Researcher: The target is the hypervirulence associated protein TUDOR domain-containing protein from Saccharomonospora, possibly just one domain of it: MAEFKKGDRVRWEAGNQSSVGTVEEKITSDTEAGGRTVKASKEHPQYLVRSEKTGKTAVHHPDKLHRVD

The starting binder is an antibody Fv: VH: QVQLQQPGTELVKPGASVKLSCKASGYTDTKVYFHWVKQRPGQGLEWIGHIYLDEGDTNYNEKFKRMATLTVDKSSSTAYMQLSSLTSEDSAVYYCARANIDQRYVLEYWGQGTSVTVSS VL: EIQMTQTTSSLSASLGDRVTISCRASQDIIDQLNWYQQKPDGTVKLLIYYTDKLQSGVPSRFSGSGSGTDYSLTISNLEQEDIATYFCQQHLRRSPTFGGGTKLEIK

Modelled complex:
Amino acid sequence: MAEFKKGDRVRWEAGNQSSVGTVEEKITSDTEAGGRTVKASKEHPQYLVRSEKTGKTAVHHPDKLHRVD
Amino acid sequence: QVQLQQPGTELVKPGASVKLSCKASGYTDTKVYFHWVKQRPGQGLEWIGHIYLDEGDTNYNEKFKRMATLTVDKSSSTAYMQLSSLTSEDSAVYYCARANIDQRYVLEYWGQGTSVTVSS
Amino acid sequence: EIQMTQTTSSLSASLGDRVTISCRASQDIIDQLNWYQQKPDGTVKLLIYYTDKLQSGVPSRFSGSGSGTDYSLTISNLEQEDIATYFCQQHLRRSPTFGGGTKLEIK
């Protein structure tokens, strides 16, 4: 399972487009983020990412993120 | 507005080293990358590398990795590039540029460039 | 590494013209493309980032477009101060690479 840290540059698919951005937070417990309820644990974390293009945030599973740079 | 101050010229002998500076002034933030870009006379732009001011992390273009060393002074918002073992091929204008971490390859602010001349 | 090609190295146009400068990437760069202006005195500034986003302080006569491997910069009402060399730059992958530049002159 890929692991990321705050400040990592990552790529992900959003709708029909690829996005590039920065990891802002590793989410390891259930919380509200990215405009939705996020289910997460230390064993199954999720990541808050911010798009370089739009400045908007989203939450993704690590398997949807690919390190760039 | 952010300004990047670079010395105008440097004269250097072959085989020597030079340390170029790039001082940021105005609104300054530590979550920024300083980039360095080379331009030989009448030619295009080549990316040398960048350094993250906050933590000192560097990335280099492989072409320049053996001759360029990037450092920063966080307290003065100043970036440095040392070029070593200079030859005439290294005569060029060297620009610094600054990017925010959130758009780390968008070179938003540019210095005026330092003209380095390597001659015997 | 990703190669950026500006096939037109020099372009001459009249004041008031609409001018389009092309840039092609060797592979899909996912809109990760910037445009820079270098004035004859060597001053460089960012014009457009992420294909079509206008940098603050840049006149609205500048615009960007494209996708995939093919990108363009358009100047819609050419002015004397637009005499410059224009470079595209991809930023999908380290090391970012620049096109060879297009020198714009006013006749």

Numbering is sequential along each chain, with no antibody scheme. How does this binder sit?

Modeller: It has no reliable predicted placement on the target. Every structure and outcome here is computed, and none is measured.

Researcher: Where does heavy Tyr105→His stand relative to the starting design?

Modeller: About level in predicted binding. A smaller, more polar ring in CDR-H3 leaves the placement just as uncertain, so there are no contacts to compare. The start remains the parent, the design that further mutations build on.

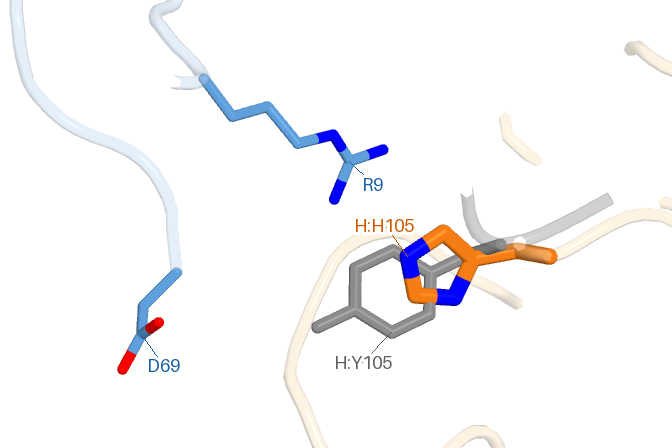
Heavy Tyr105→His is shown with target Arg9 and Asp69, with the old side chain gray, the new one orange and target residues blue. In every panel, a dashed line is a polar contact in that particular model; some don't hold up in repeat predictions, and the text doesn't count them.

Researcher: After heavy Asp102→Val/light Leu92→Arg, how well does it bind?

Modeller: Better than before, by prediction, and this becomes the parent. A defined pose appears, with heavy Val102 in CDR-H3 resting against target Arg50 and light Arg92 in CDR-L3 grazing target Arg9. Valine may suit the hydrocarbon stretch of arginine's side chain, but neither mutation can be credited alone.

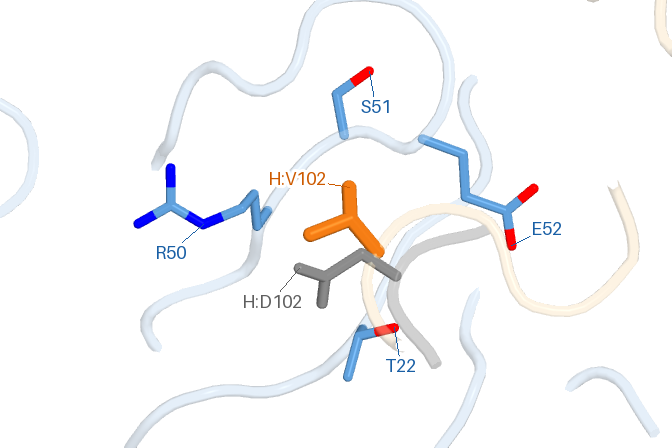
Heavy Asp102→Val is shown with target Thr22, Arg50, Ser51 and Glu52.

Researcher: Would you keep heavy Val102→Tyr/Tyr105→Glu or drop it?

Modeller: Drop it; predicted binding suffers greatly. In the parent, heavy Val102 lies against target Arg50 and heavy Tyr105 against target Arg9. With both replaced, there is no dependable pose, and either mutation could be responsible.

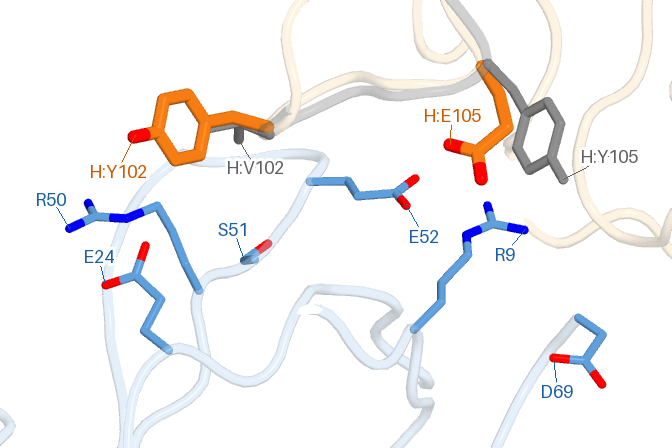
Heavy Val102→Tyr/Tyr105→Glu is overlaid on the parent's pose, with target Arg9, Arg50 and Glu52.

Researcher: What's the binding outcome of heavy Val102→Lys/light Tyr50→His?

Modeller: A large predicted reduction, and the placement becomes uncertain. The parent's light Tyr50, in CDR-L2, hydrogen-bonds to target Glu52 and packs against it and target Lys53. Histidine may be too short for that, while lysine may be repelled by target Arg50. The two effects can't be separated.

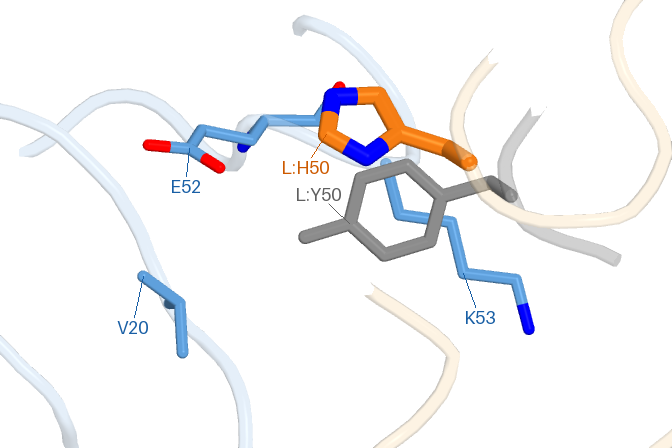
Light Tyr50→His is shown with target Val20, Glu52 and Lys53.

Researcher: Would you classify heavy Ile101→Glu as affinity-enhancing, affinity-reducing or neutral?

Modeller: Affinity-enhancing in the predictions, so it is carried forward. This CDR-H3 residue only brushes target Thr22 before and after, so the contacts don't explain the gain.

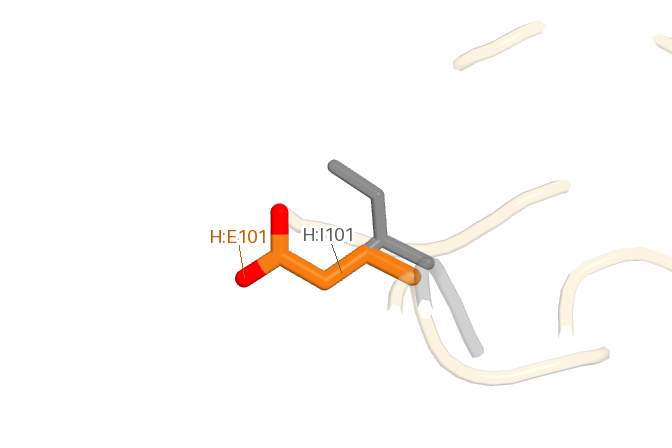
Heavy Ile101→Glu is shown with no target residue close enough to draw.

Researcher: Is heavy Val102→Ala expected to keep, gain or lose binding?

Modeller: It is expected to lose a great deal. Valine packs against target Arg50, whereas alanine only skims target Arg50 and Glu52. Removing two methyl groups probably leaves the spot underfilled. A new hydrogen bond from light Gln32 to target Arg9 doesn't compensate.

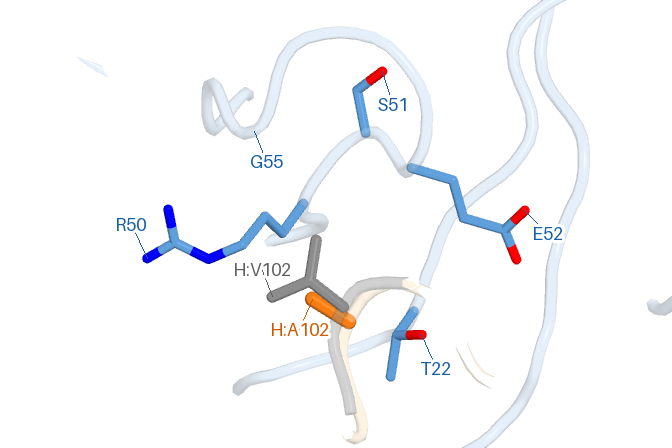
Heavy Val102→Ala is shown with target Thr22, Arg50 and Glu52.

Researcher: Where does heavy Gln103→Asn stand relative to the parent?

Modeller: Behind it in predicted binding. Either amide at this CDR-H3 position hydrogen-bonds to the backbone of target Glu52 and packs against that residue, and light Gln32 again gains a bond to target Arg9. Those contacts don't account for the loss, though the shorter side chain might reach less comfortably.

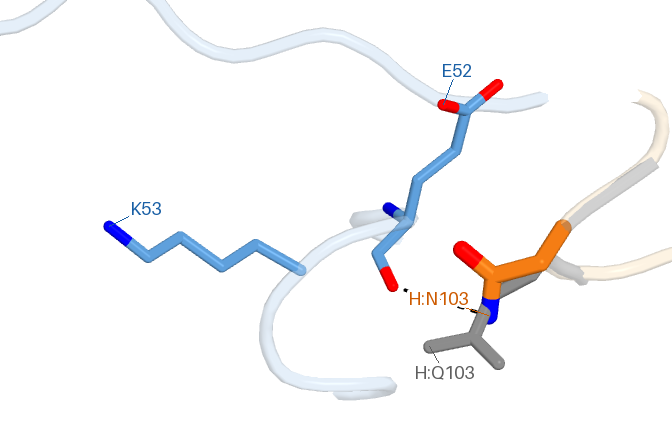
Heavy Gln103→Asn is shown with target Glu52 and Lys53.

Researcher: How well does it bind after heavy Val102→His?

Modeller: Less well than before, by prediction. Histidine still meets target Arg50, and a close approach between two positive residues, heavy Lys31 and target Lys6, disappears. Since neither is enough, I infer that a flat, polar ring fits here less well than valine's branched hydrocarbon.

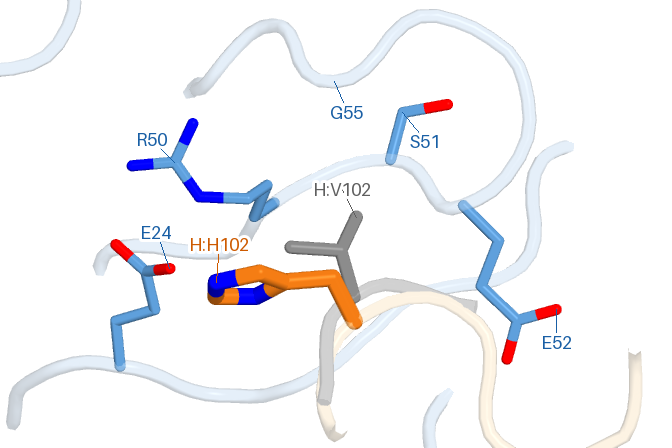
Heavy Val102→His is shown with target Glu24, Arg50 and Glu52.

Researcher: Would you keep or drop heavy Tyr105→Glu on its own?

Modeller: Drop it; modelled binding suffers badly. Tyrosine lies against target Arg9, and with glutamate the binder has no trustworthy pose. An opposite charge might seem a natural partner for arginine, but this position appears to need the broad surface of a ring.

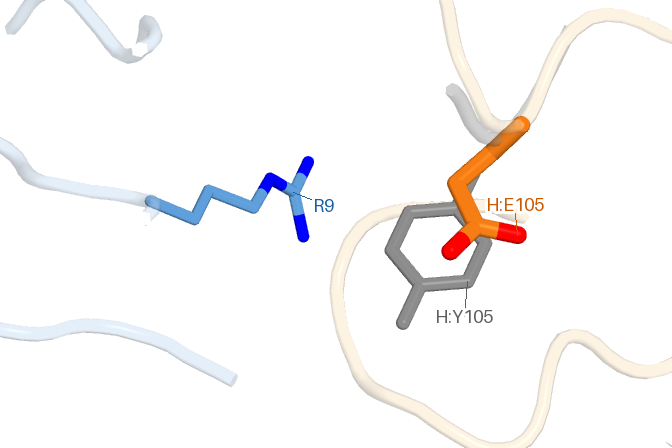
Heavy Tyr105→Glu is shown with target Arg9.

Researcher: What's the outcome of light Gln32→Leu?

Modeller: A predicted improvement, giving a new parent. Glutamine in CDR-L1 makes only glancing contact with target Arg9 and Val20. Leucine settles against target Val20, a nonpolar strand residue, and light His91 gains a hydrogen bond to target Arg9. Both the hydrophobic match and that bond may contribute.

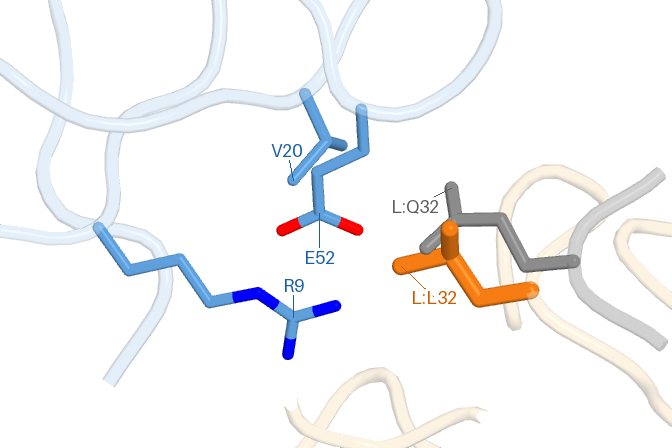
Light Gln32→Leu is shown with target Arg9, Val20 and Glu52.

Researcher: How would you classify the effect of heavy Val102→Ile on affinity?

Modeller: Neutral, as computed, so valine stays. In this parent it packs against target Arg50 and Glu52, and isoleucine does the same. An extra carbon seems tolerable when the side chain remains branched and nonpolar.

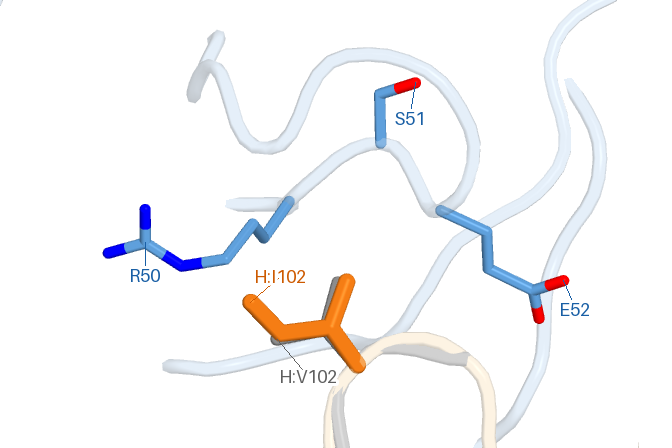
Heavy Val102→Ile is shown with target Arg50, Ser51 and Glu52.

Researcher: Should heavy Arg104→Glu/light His91→Ile keep, gain or lose binding?

Modeller: It is predicted to lose binding. Heavy Arg104, in CDR-H3, hydrogen-bonds to target Thr22 and the backbone of target Gly7, and lies against target Arg9 despite their like charges. Glutamate makes no lasting contact. In CDR-L3, light Ile91 keeps the backbone hydrogen bond to target Arg9 but lacks histidine's additional one. Heavy Tyr105 also comes off that arginine.

In return, light Ile30 meets target Val68, while light Arg92 gains hydrogen bonds to target Arg9 and Val68 and leaves the positive charge of target Arg11. The losses apparently weigh more, though I can't divide them between the mutations.

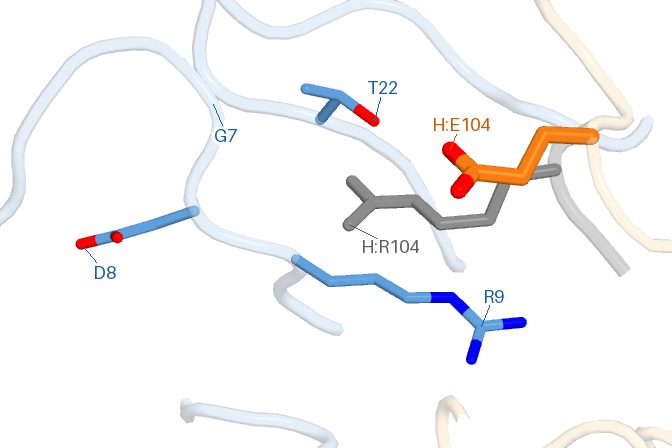
Heavy Arg104→Glu is shown with target Gly7, Asp8, Arg9 and Thr22.

Researcher: Where does light Thr51→Ala/Arg94→Ser stand against the parent?

Modeller: Ahead in predicted binding, and both are carried forward. Light position 51, in CDR-L2, has no persistent target contact either way. In CDR-L3, light Arg94 hardly reaches target Asp69, whereas serine nestles against it. A small side chain may fit the target chain's end better, but that mutation isn't isolated here.

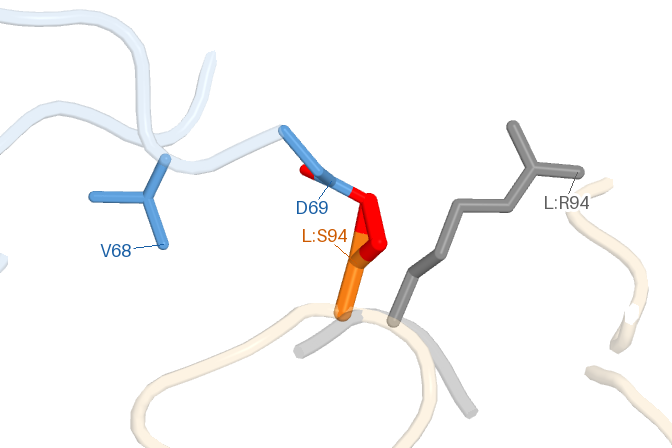
Light Arg94→Ser is shown with target Val68 and Asp69.

Researcher: After heavy Val102→Tyr alone, how well does it bind?

Modeller: Less well than before, as modelled. Tyrosine retains valine's packing against target Arg50 but loses that against target Glu52. As with histidine, a ring seems a poorer shape for this spot.

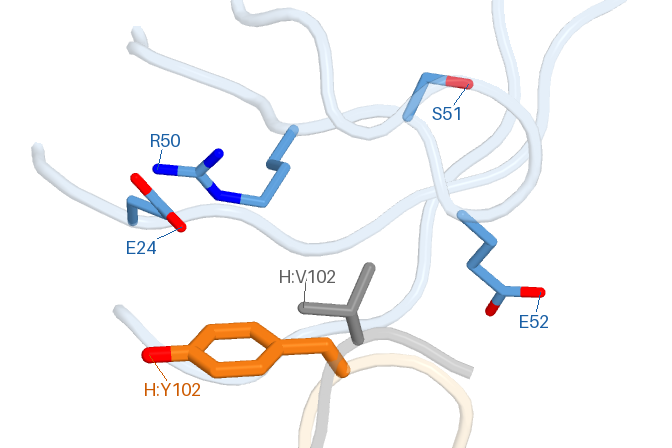
Heavy Val102→Tyr is shown with target Glu24, Arg50, Ser51 and Glu52.

Researcher: Would you keep light Ser94→Thr or drop it?

Modeller: Either way; predicted binding hardly shifts, and the parent retains serine. Both small hydroxyl-bearing residues sit against target Asp69, and the added methyl group brings no evident benefit.

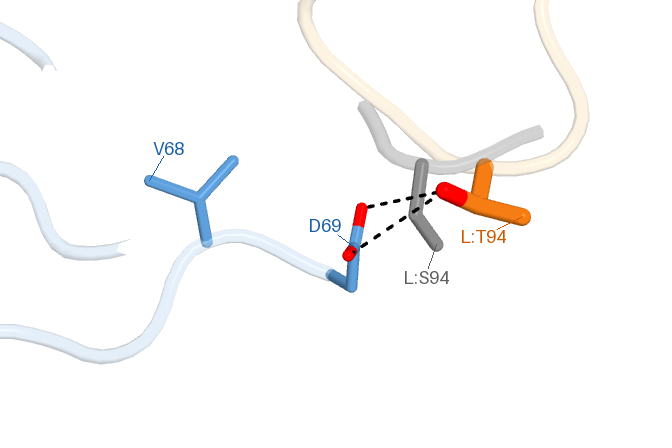
Light Ser94→Thr is shown with target Val68 and Asp69.

Researcher: What's the binding outcome of light Ile30→Trp?

Modeller: A predicted improvement, and it is kept. Isoleucine in CDR-L1 contacts target Ser18, while tryptophan lies against target Arg11 and Val68. Its large ring plausibly suits both the arginine and the nonpolar valine. Light Arg92 also no longer sits near the like charge of target Arg11, which may help, although light Leu32 loses its packing against target Val20.

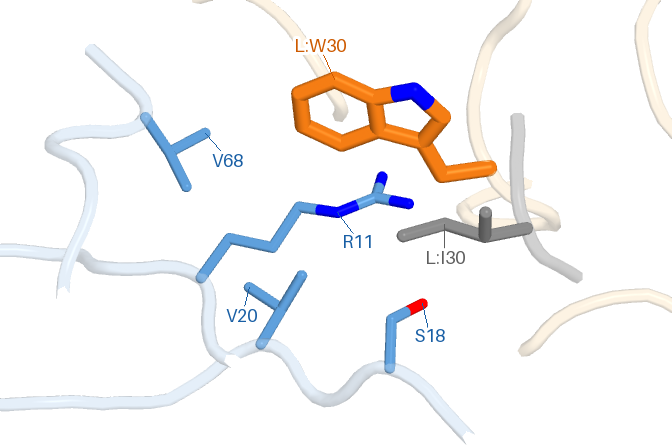
Light Ile30→Trp is shown with target Arg11, Ser18, Val20 and Val68.

Researcher: Which design is best overall?

Modeller: That one, which carries heavy Ile101→Glu/Asp102→Val and light Ile30→Trp/Gln32→Leu/Thr51→Ala/Leu92→Arg/Arg94→Ser. It is predicted to bind far better than the start, with a confidently modelled interface.

Its sequence is: VH: QVQLQQPGTELVKPGASVKLSCKASGYTDTKVYFHWVKQRPGQGLEWIGHIYLDEGDTNYNEKFKRMATLTVDKSSSTAYMQLSSLTSEDSAVYYCARANEVQRYVLEYWGQGTSVTVSS VL: EIQMTQTTSSLSASLGDRVTISCRASQDIWDLLNWYQQKPDGTVKLLIYYADKLQSGVPSRFSGSGSGTDYSLTISNLEQEDIATYFCQQHRRSSPTFGGGTKLEIK

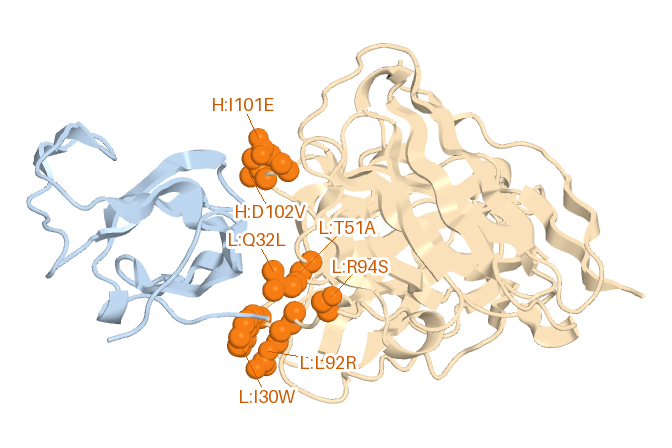
The whole final complex is shown with the target pale blue, the binder pale orange and side chains that differ from the start as orange spheres.

Researcher: What does this target want from a binder?

Modeller: The predictions favor nonpolar or aromatic surfaces against its arginines: valine or isoleucine at heavy 102 for target Arg50, tyrosine at heavy 105 for target Arg9, and tryptophan at light 30 for target Arg11 and Val68.

The favored design surrounds these with hydrogen bonds. Heavy Gln103 and light Tyr50 engage target Glu52, heavy Arg104 reaches target Gly7 and Thr22, and light His91 holds target Arg9. Light Tyr50 and Lys53 add packing against target Lys53. Glutamate at heavy 101 and leucine at light 32 are also favored, though neither is a main contact in the final interface.

The predictions argue against alanine, histidine or tyrosine at heavy 102, and against shortening heavy Gln103. They also discourage choosing glutamate merely because a target arginine is nearby: modelled binding falls sharply with it at heavy 105, and also falls in the double mutant that places it at heavy 104.